# Questions and answers on a two-helix binder for a Fis-like protein

What is the target? It is a putative Fis-like DNA-binding protein from Gammaproteobacteria, and the sequence shown may be one domain of it. Fis-family proteins bind DNA through a helix-turn-helix.

Target sequence: MTKPLAKDPSTCAELGVAAEHTTAPLSDCVSQALADYFEQLEGHPAANLYEMLMTEVEVPLLKATLAHTNGNQSRAAEILGINRGTLRKKLKLYGL

What is the starting design? It is a minibinder of 83 residues, which lays two helices against the target.

Starting binder sequence: HNATPAQRREIETLTILIAAFKEAAEGMQRKIDALEKKIAKEKSKKNLPKKITLLVQRKLLRNFFKKIHAKSIEMKEEVLAAI

Computed backbone of the complex, before any changes:
Amino acid sequence: MTKPLAKDPSTCAELGVAAEHTTAPLSDCVSQALADYFEQLEGHPAANLYEMLMTEVEVPLLKATLAHTNGNQSRAAEILGINRGTLRKKLKLYGL
Amino acid sequence: HNATPAQRREIETLTILIAAFKEAAEGMQRKIDALEKKIAKEKSKKNLPKKITLLVQRKLLRNFFKKIHAKSIEMKEEVLAAI
Repeated sequence: MTKPLAKDPSTCAELGVAAEHTTAPLSDCVSQALADYFEQLEGHPAANLYEMLMTEVEVPLLKATLAHTNGNQSRAAEILGINRGTLRKKLKLYGL
Repeated sequence: HNATPAQRREIETLTILIAAFKEAAEGMQRKIDALEKKIAKEKSKKNLPKKITLLVQRKLLRNFFKKIHAKSIEMKEEVLAAI
């Protein structure tokens, strides 16, 4: 037989906990999640993808870096690996 | 002995990322909750394309939340092992 049906034990919470600890690179996880997203859209329009995902990651990253440098934008840009002009533009965009 | 400058920068980077990923996971959970409310309002089958979009968006955010949360835990363990 070519495909076994998923056979769910109706009550095992231990399996769910074990599955949460992954070592896969984040980039692979992002790529796979996006591939699944576009497949499941089935041609329906994708909307606000950048805002939906990137602001939820980028805003906390900028805020945490600035907090670490006590508001020093030059030091924060160095840590982030982007130039200061790019950082200031992003901060204005997000109202930070 | 003291950590090398490279080790200190690595720990610094991980510490920033841990805080950022925790906040990102919380933000994604808030968006998931909002999508669940929108999906609950879309009971009519005449709006099926909109409901499909909302369901797929929710699944994408759940996948991201799971991975970000797991990565945050992994980074916390790495920092604790280094100190």

How does it sit? On helix 1, I16 nestles among the target's A64, T65, H68 and I79, while E12 hydrogen-bonds to H68 and K31 forms a salt bridge with E56. On helix 2, V56, L60 and F64 cover a largely greasy stretch of the target that includes V30, A33, Y37, L41 and L53. Further along, I68 reaches the target's L26.

How is any of this known? The structures are computed, and every effect on binding is read from how a structure prediction model rates the interface; nothing here has been measured. Each mutant is compared with the parent sequence, meaning the best design so far.

## E12T + F64I

On helix 1, E12 hydrogen-bonds to the target's H68 and lies against it. On helix 2, F64 fills space beside the target's V30, A33 and L53. Do E12T + F64I hurt or help the binder's binding to the target?

Neither, by prediction: the mutant is about level, and the parent sequence stays. T12 still rests on H68 but loses the hydrogen bond, and I64 keeps only L53. Isoleucine is smaller than phenylalanine but still greasy, which may be why the loss is tolerated.

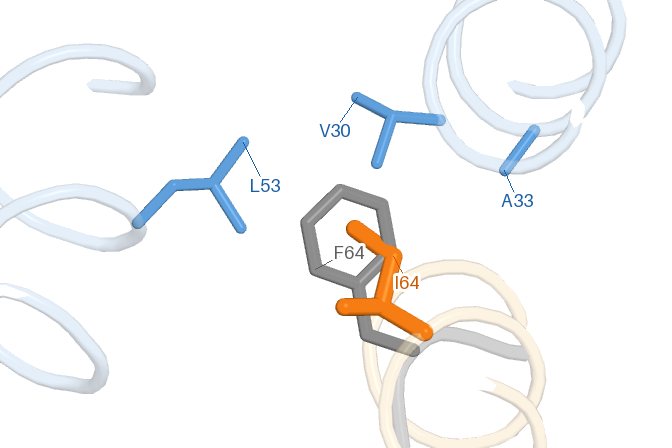
Close-up of F64I beside the target's V30, A33 and L53, with the old side chain gray, the new one orange and the target's residues blue. Here and below, any dashes link polar atoms that lie close in one sampled model; the discussion ignores those that don't recur across predictions.

## E74A

E74, late in helix 2, only grazes the target's T22 and T23. Is the E74A mutant an improvement over the parent sequence?

No, it is predicted to be on par, so the change is not kept. A74 still brushes T22. Since E74 made so little contact, shortening it probably had little to cost.

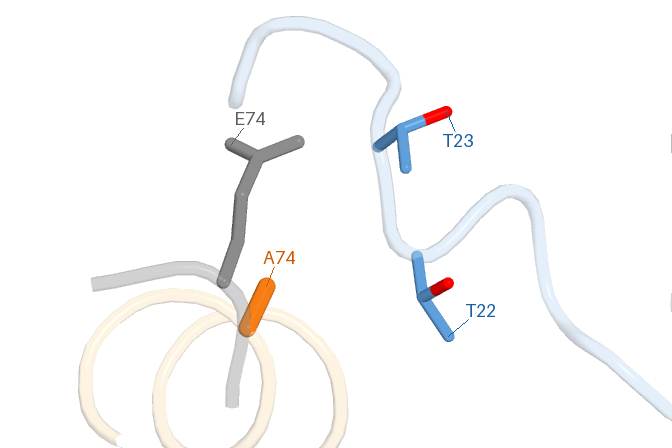
Close-up of E74A near the target's T22 and T23.

## V56T + Q57W + R62Y

Three changes fall on helix 2. V56 sits against the target's Y37, Q40 and L41, and Q57 lies on M52. R62 has no steady contact. Does V56T + Q57W + R62Y reduce binding to the target?

Yes, and by a large margin in the model. The parent sequence stands. The prediction no longer settles on a placement for the binder, so there are no new contacts to read. Threonine is more polar than valine and tryptophan much bulkier than glutamine; either could disturb the fit, but the three changes can't be told apart.

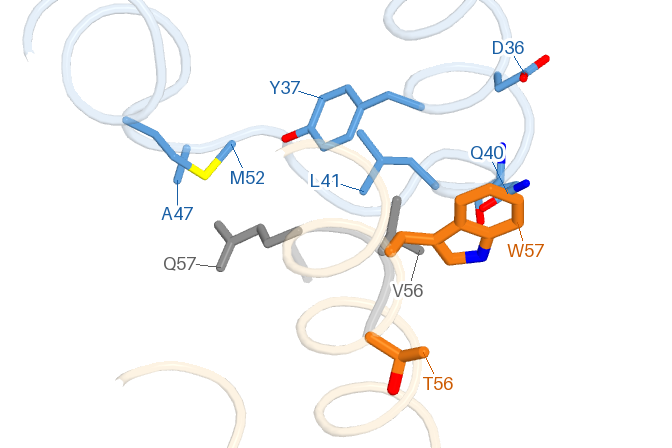
Close-up of V56T and Q57W, the mutant laid onto the earlier design's pose, with the target's D36, Y37, Q40, L41, A47 and M52.

## M28R + P49R

M28 on helix 1 rests on the target's E56. P49, at the start of helix 2, just reaches H44. Does M28R + P49R confer improved recognition of the target?

No; predicted recognition is unaffected, and the parent sequence remains. R28 forms a salt bridge with E56, as opposite charges would suggest, but K31 no longer lies against that residue. The pose also shifts: T53 meets the target's P45, while V56 leaves Y37 and Q40. Gains and losses may roughly cancel.

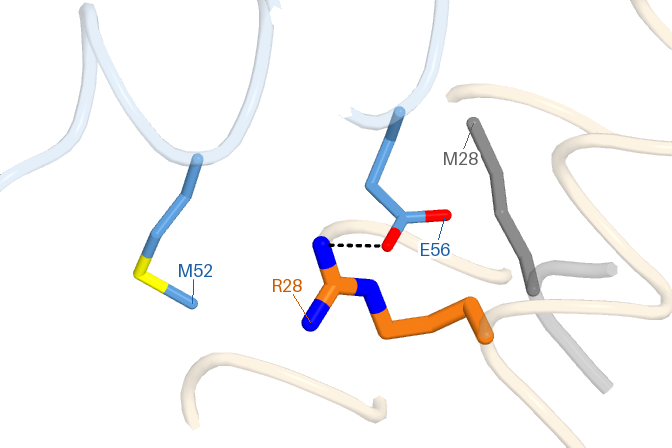
Close-up of M28R, the old binder laid onto the new pose, with the target's M52 and E56.

## I16R + K59Q + L60I

I16 is surrounded by the target's A64, T65, H68 and I79. On helix 2, K59 lies along Q40, and L60 touches A33, Y37, M52 and L53. Does I16R + K59Q + L60I weaken or strengthen binding to the target?

It weakens it, with a large predicted drop, so none of the three is carried forward. The model finds no dependable placement. One likely contributor is I16R, which puts a charge where a greasy side chain had been, though no mutant tests it alone.

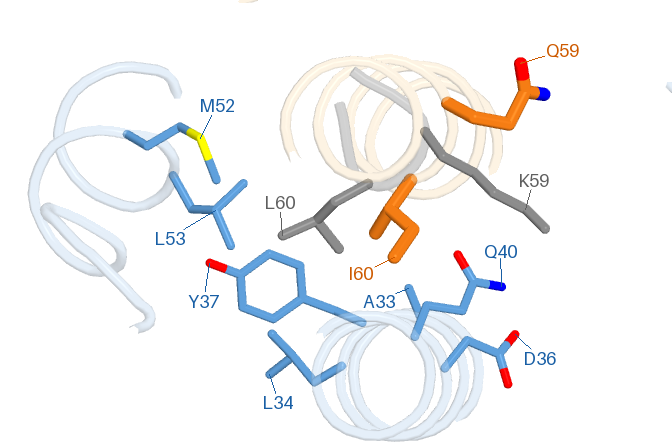
Close-up of K59Q and L60I, the mutant laid onto the earlier design's pose, with the target's A33, L34, D36, Y37, Q40, M52 and L53.

## E77D

E77, near the end of helix 2, has only a glancing contact with the target's H21. Does E77D hurt or help binding?

Neither; the computed result is about the same, and the parent sequence is unchanged. D77 has no steady contact with the target. Aspartate keeps the negative charge on a shorter side chain, and there was little contact to lose.

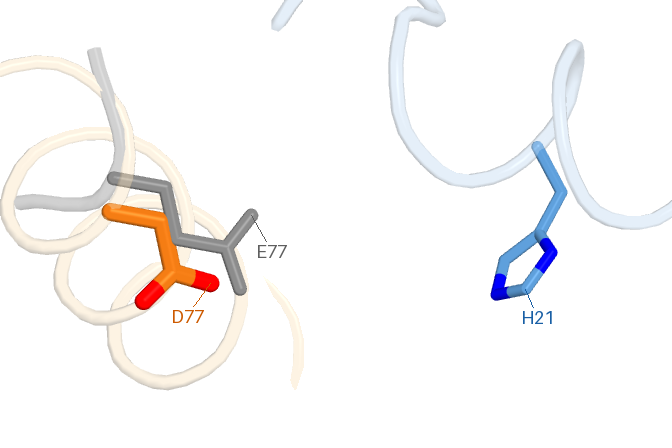
Close-up of E77D near the target's H21.

## F21M + I52T + E77D

F21 on helix 1 meets the target's L26. I52, early in helix 2, lies against H44, and E77 lightly touches H21. Is the F21M + I52T + E77D mutant an improvement over the parent sequence?

No, it's a step backward, and a large one by prediction. The parent sequence holds its place. No trustworthy pose emerges. E77D was level by itself, so suspicion falls on F21M, I52T or the pair. I52T swaps a greasy side chain for a smaller, more polar one, which may contribute.

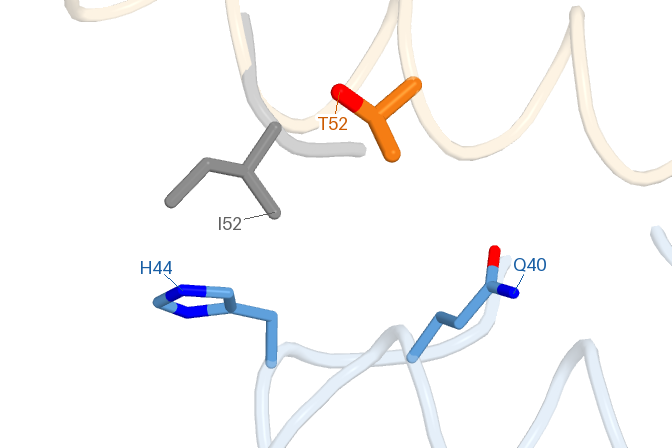
Close-up of I52T, the mutant laid onto the earlier design's pose, with the target's Q40 and H44.

## E23R + M28H + A70G

On helix 1, E23 lies on the target's P60 and M28 on E56. A70 on helix 2 has no steady contact. Does E23R + M28H + A70G reduce binding to the target?

Yes, the model predicts a severe loss, and the parent sequence is kept. The binder's placement becomes uncertain. E23R reverses a charge close to the target's positively charged K63, so repulsion is a plausible part of the story, but the three changes are not separated.

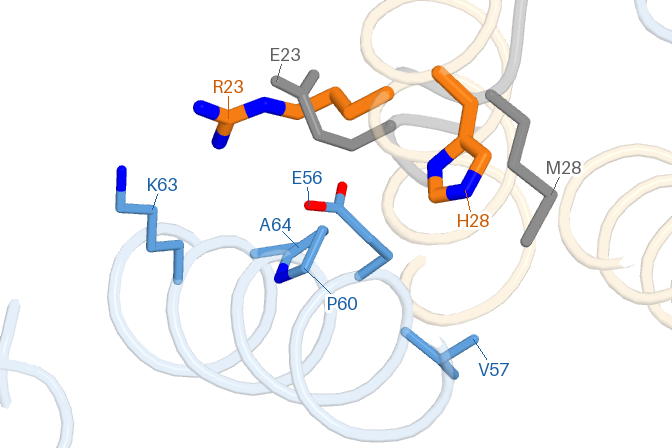
Close-up of E23R and M28H with the target's E56, V57, P60, K63 and A64.

## E12D + Q57K

E12 again supplies the hydrogen bond to the target's H68, and Q57 lies on M52. Does E12D + Q57K confer improved recognition?

No, predicted recognition plainly worsens, and the parent sequence stays. The model offers no reliable contacts for either new residue, so the cause is open. Losing the bond to H68 is not enough to explain it, since E12T lost that bond in a mutant that stayed level.

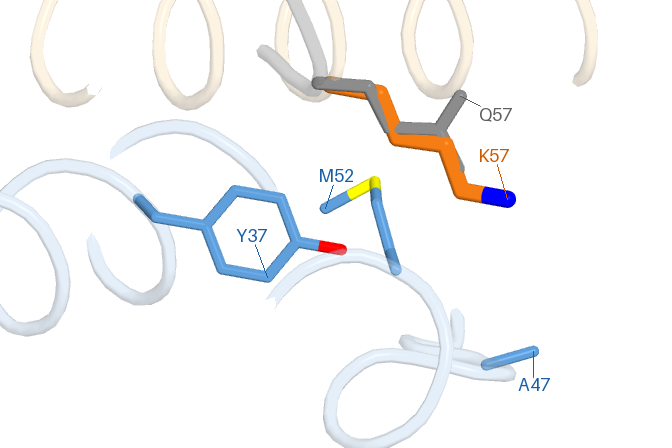
Close-up of Q57K with the target's Y37, A47 and M52.

## L60G

L60 sits mid-helix 2 against the target's A33, Y37, M52 and L53. The change strips away its whole side chain. Does L60G weaken or strengthen binding to the target?

It strengthens it, by a large predicted margin, and L60G becomes part of the parent sequence. G60 itself only skims Y37 and Q40, but the pose shifts. T53 now hydrogen-bonds to the target's H44 and rests on P45, and F21 reaches V57; V56 loses Y37 and Q40, and K59 loses Q40. Removing the bulk probably lets the binder settle differently.

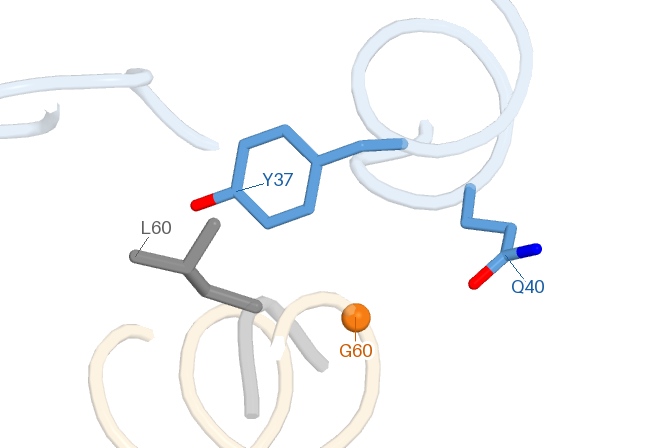
Close-up of L60G, the old binder laid onto the new pose, with the target's Y37 and Q40.

## N47K + Q57R + E74Q

In the shifted pose, Q57's side chain hydrogen-bonds to the backbone of the target's P45. N47, at the start of helix 2, has no steady contact, and E74 grazes T23. Do N47K + Q57R + E74Q hurt or help binding?

They help: the model predicts a plain gain, and all three join the parent sequence. R57 keeps the bond to P45's backbone and also lies against A47. K47 still touches nothing steadily, Q74 is much as before, and L61 loses Y37. Arginine's greater length may explain the added contact at 57, but the credit is shared.

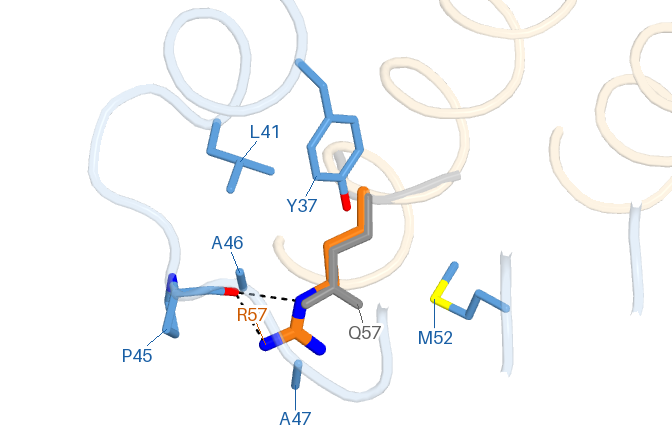
Close-up of Q57R with the target's Y37, L41, P45, A46, A47 and M52.

## R58Y + L80I

Neither R58 nor L80, both on helix 2, has a steady contact with the target. Is the R58Y + L80I mutant an improvement over the parent sequence?

No, it's on par in the prediction, and neither change is adopted. Y58 does gain a contact with the target's M52, while I80 remains clear of the target. The contacts don't show why the new one brings no benefit.

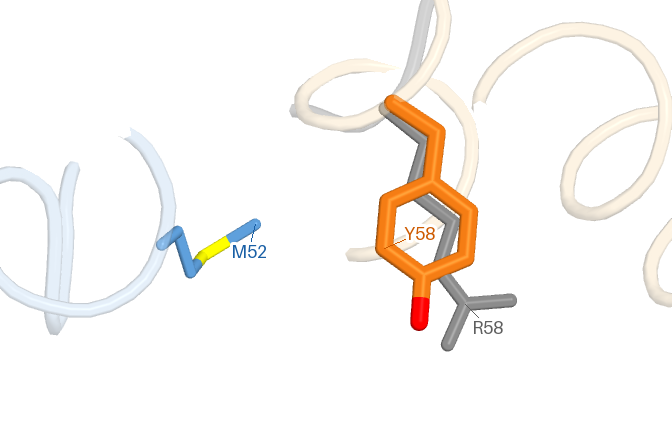
Close-up of R58Y with the target's M52.

## G27R + L54R + E78A

G27 on helix 1 and L54 on helix 2 have no steady contact. E78, near the binder's end, lies against the target's T23. Does G27R + L54R + E78A reduce binding?

No, modelled binding holds, and the parent sequence is retained. R27 forms a salt bridge with the target's E56 and rests on V59. R54 touches nothing steadily, and A78 loses T23. The gain at one end may be offset by the loss at the other.

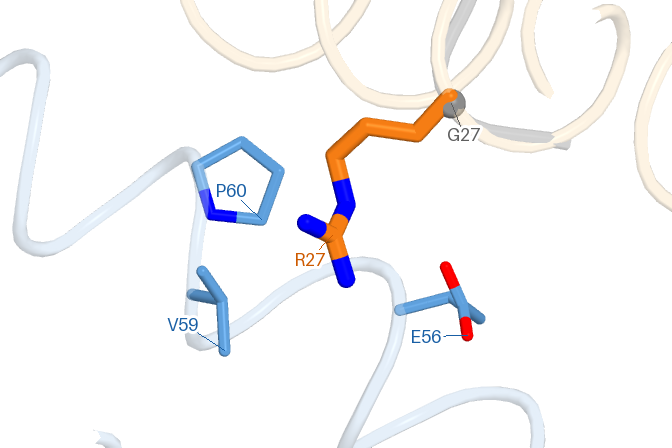
Close-up of G27R with the target's E56, V59 and P60.

## E77Q

E77 has no steady contact in the current pose. Does E77Q, which removes its charge, confer improved recognition of the target?

No; recognition is predicted to be unaffected, and E77 stays. Q77 doesn't touch the target either, though neighboring E78 loses its contact with T23. A side chain that sits clear of the target would be expected to matter little.

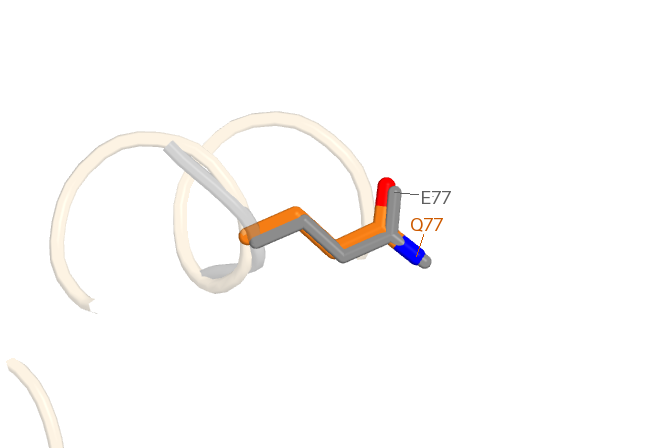
Close-up of E77Q, where no target residue is close enough to be drawn.

## R57L + G60F + I68M

R57 bonds to the backbone of the target's P45 and lies on A47. G60 barely meets Y37 and Q40, and I68 rests on C29 and V30. Does R57L + G60F + I68M weaken or strengthen binding?

It weakens it, with a large predicted loss, and the parent sequence stays. L57 gains Y37 and M52, and F60 gains A33, L34 and Y37, but M68 keeps only C29 and T53 loses both H44 and P45. Bulk returning at 60 may push the helix out of its better fit, though the changes come together.

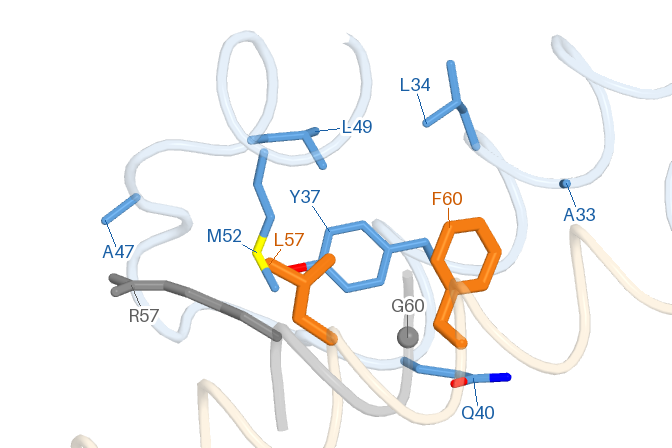
Close-up of R57L and G60F with the target's A33, L34, Y37, Q40, A47, L49 and M52.

## G27R + S72L

G27 has no steady contact, and S72 on helix 2 only brushes the target's L26. Do G27R + S72L hurt or help binding?

They help, with a plain predicted gain, and both enter the parent sequence. R27 forms a salt bridge with the target's E56, and L72 lies firmly against L26. Opposite charges in one place and two greasy side chains in the other make sense of the gain, but its division between them is unknown.

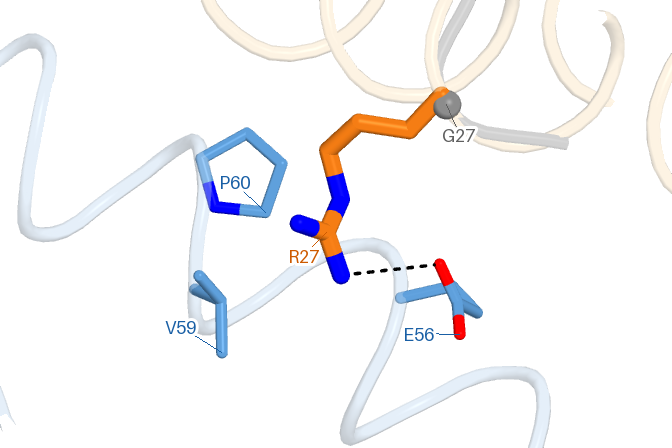
Close-up of G27R with the target's E56, V59 and P60.

## R8A + L14N

R8 and L14, both on helix 1, have no steady contact with the target. Is the R8A + L14N mutant an improvement over the parent sequence?

No, it's predicted to be on par, and the changes are dropped. A8 and N14 don't touch the target either, which fits the flat result.

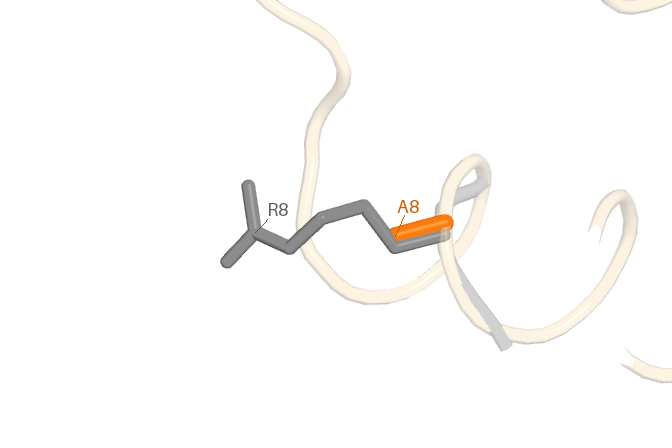
Close-up of R8A, where no target residue is close enough to be drawn.

## L54R

L54 on helix 2 makes no steady contact with the target. Does L54R, on its own this time, reduce binding?

No, computed binding holds, and L54 is kept. R54 is likewise clear of the target, so its new charge probably has no close partner there.

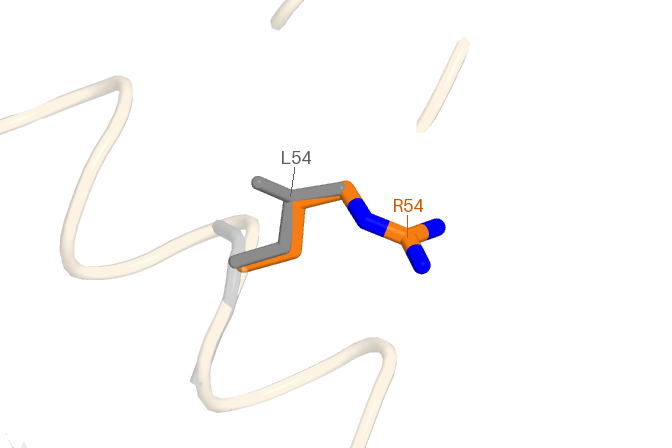
Close-up of L54R, where no target residue is close enough to be drawn.

## K38E + E78A + L80I

E78 hydrogen-bonds to the target's T23 and lies against it. K38 on helix 1 and L80 on helix 2 have no steady contact. Does K38E + E78A + L80I confer improved recognition?

No; predicted recognition is unaffected, and the parent sequence stays. A78 gives up T23, and E38 and I80 touch nothing steadily. The E78 contact, at the edge of the interface, seems to add little.

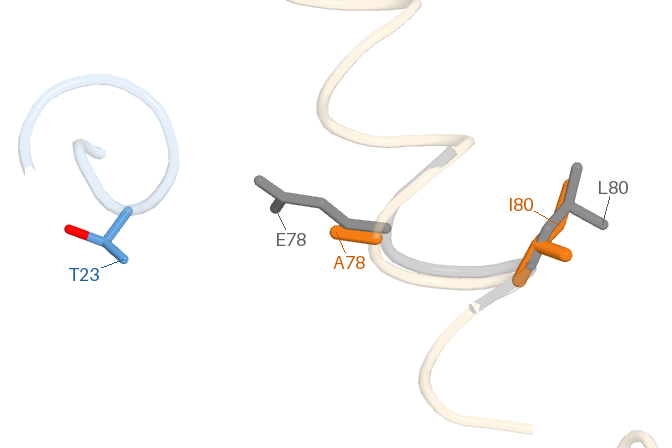
Close-up of E78A and L80I with the target's T23.

## The overall best

Which design comes out ahead? It is the parent sequence left by G27R + S72L, which also carries L60G and N47K + Q57R + E74Q. It is predicted to bind far better than the starting design.

Final binder sequence: HNATPAQRREIETLTILIAAFKEAAERMQRKIDALEKKIAKEKSKKKLPKKITLLVRRKGLRNFFKKIHAKLIQMKEEVLAAI

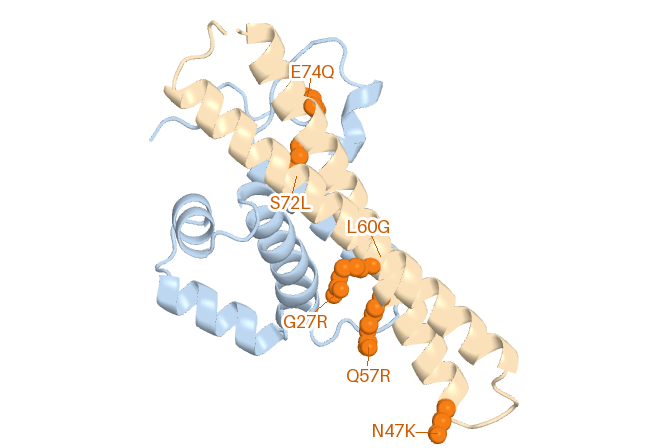
The whole final complex, with the target pale blue, the binder pale orange and the side chains that differ from the start shown as orange spheres.

## What this target wants from a binder

Which positions carry the interface? On helix 1, the predictions favor a greasy residue at 16, facing the target's A64, T65, H68 and I79, and positive charge at 27 and 31, facing E56. R27 was level in one combination and part of a gain in another, so it helps only in some company.

What does helix 2 need? Above all, little bulk at 60: glycine brought a large predicted gain alone, while isoleucine and phenylalanine appeared only in mutants that fell far behind. T53 can then reach H44 and P45, and a long polar side chain at 57 can bond to P45's backbone. Greasy residues suit 64, 68 and 72, facing the stretch from L26 to L53.

What should be avoided? Probably a charge at 16 and a reversed charge at 23, though each was seen only alongside other changes. Position 12 is unsettled: threonine was tolerated, while aspartate came in a weaker mutant.

Where is there freedom? Positions 54, 74 and 77 accept single changes with no predicted effect, and E78A was level in both combinations that included it. Effort is better spent where the binder meets the target firmly.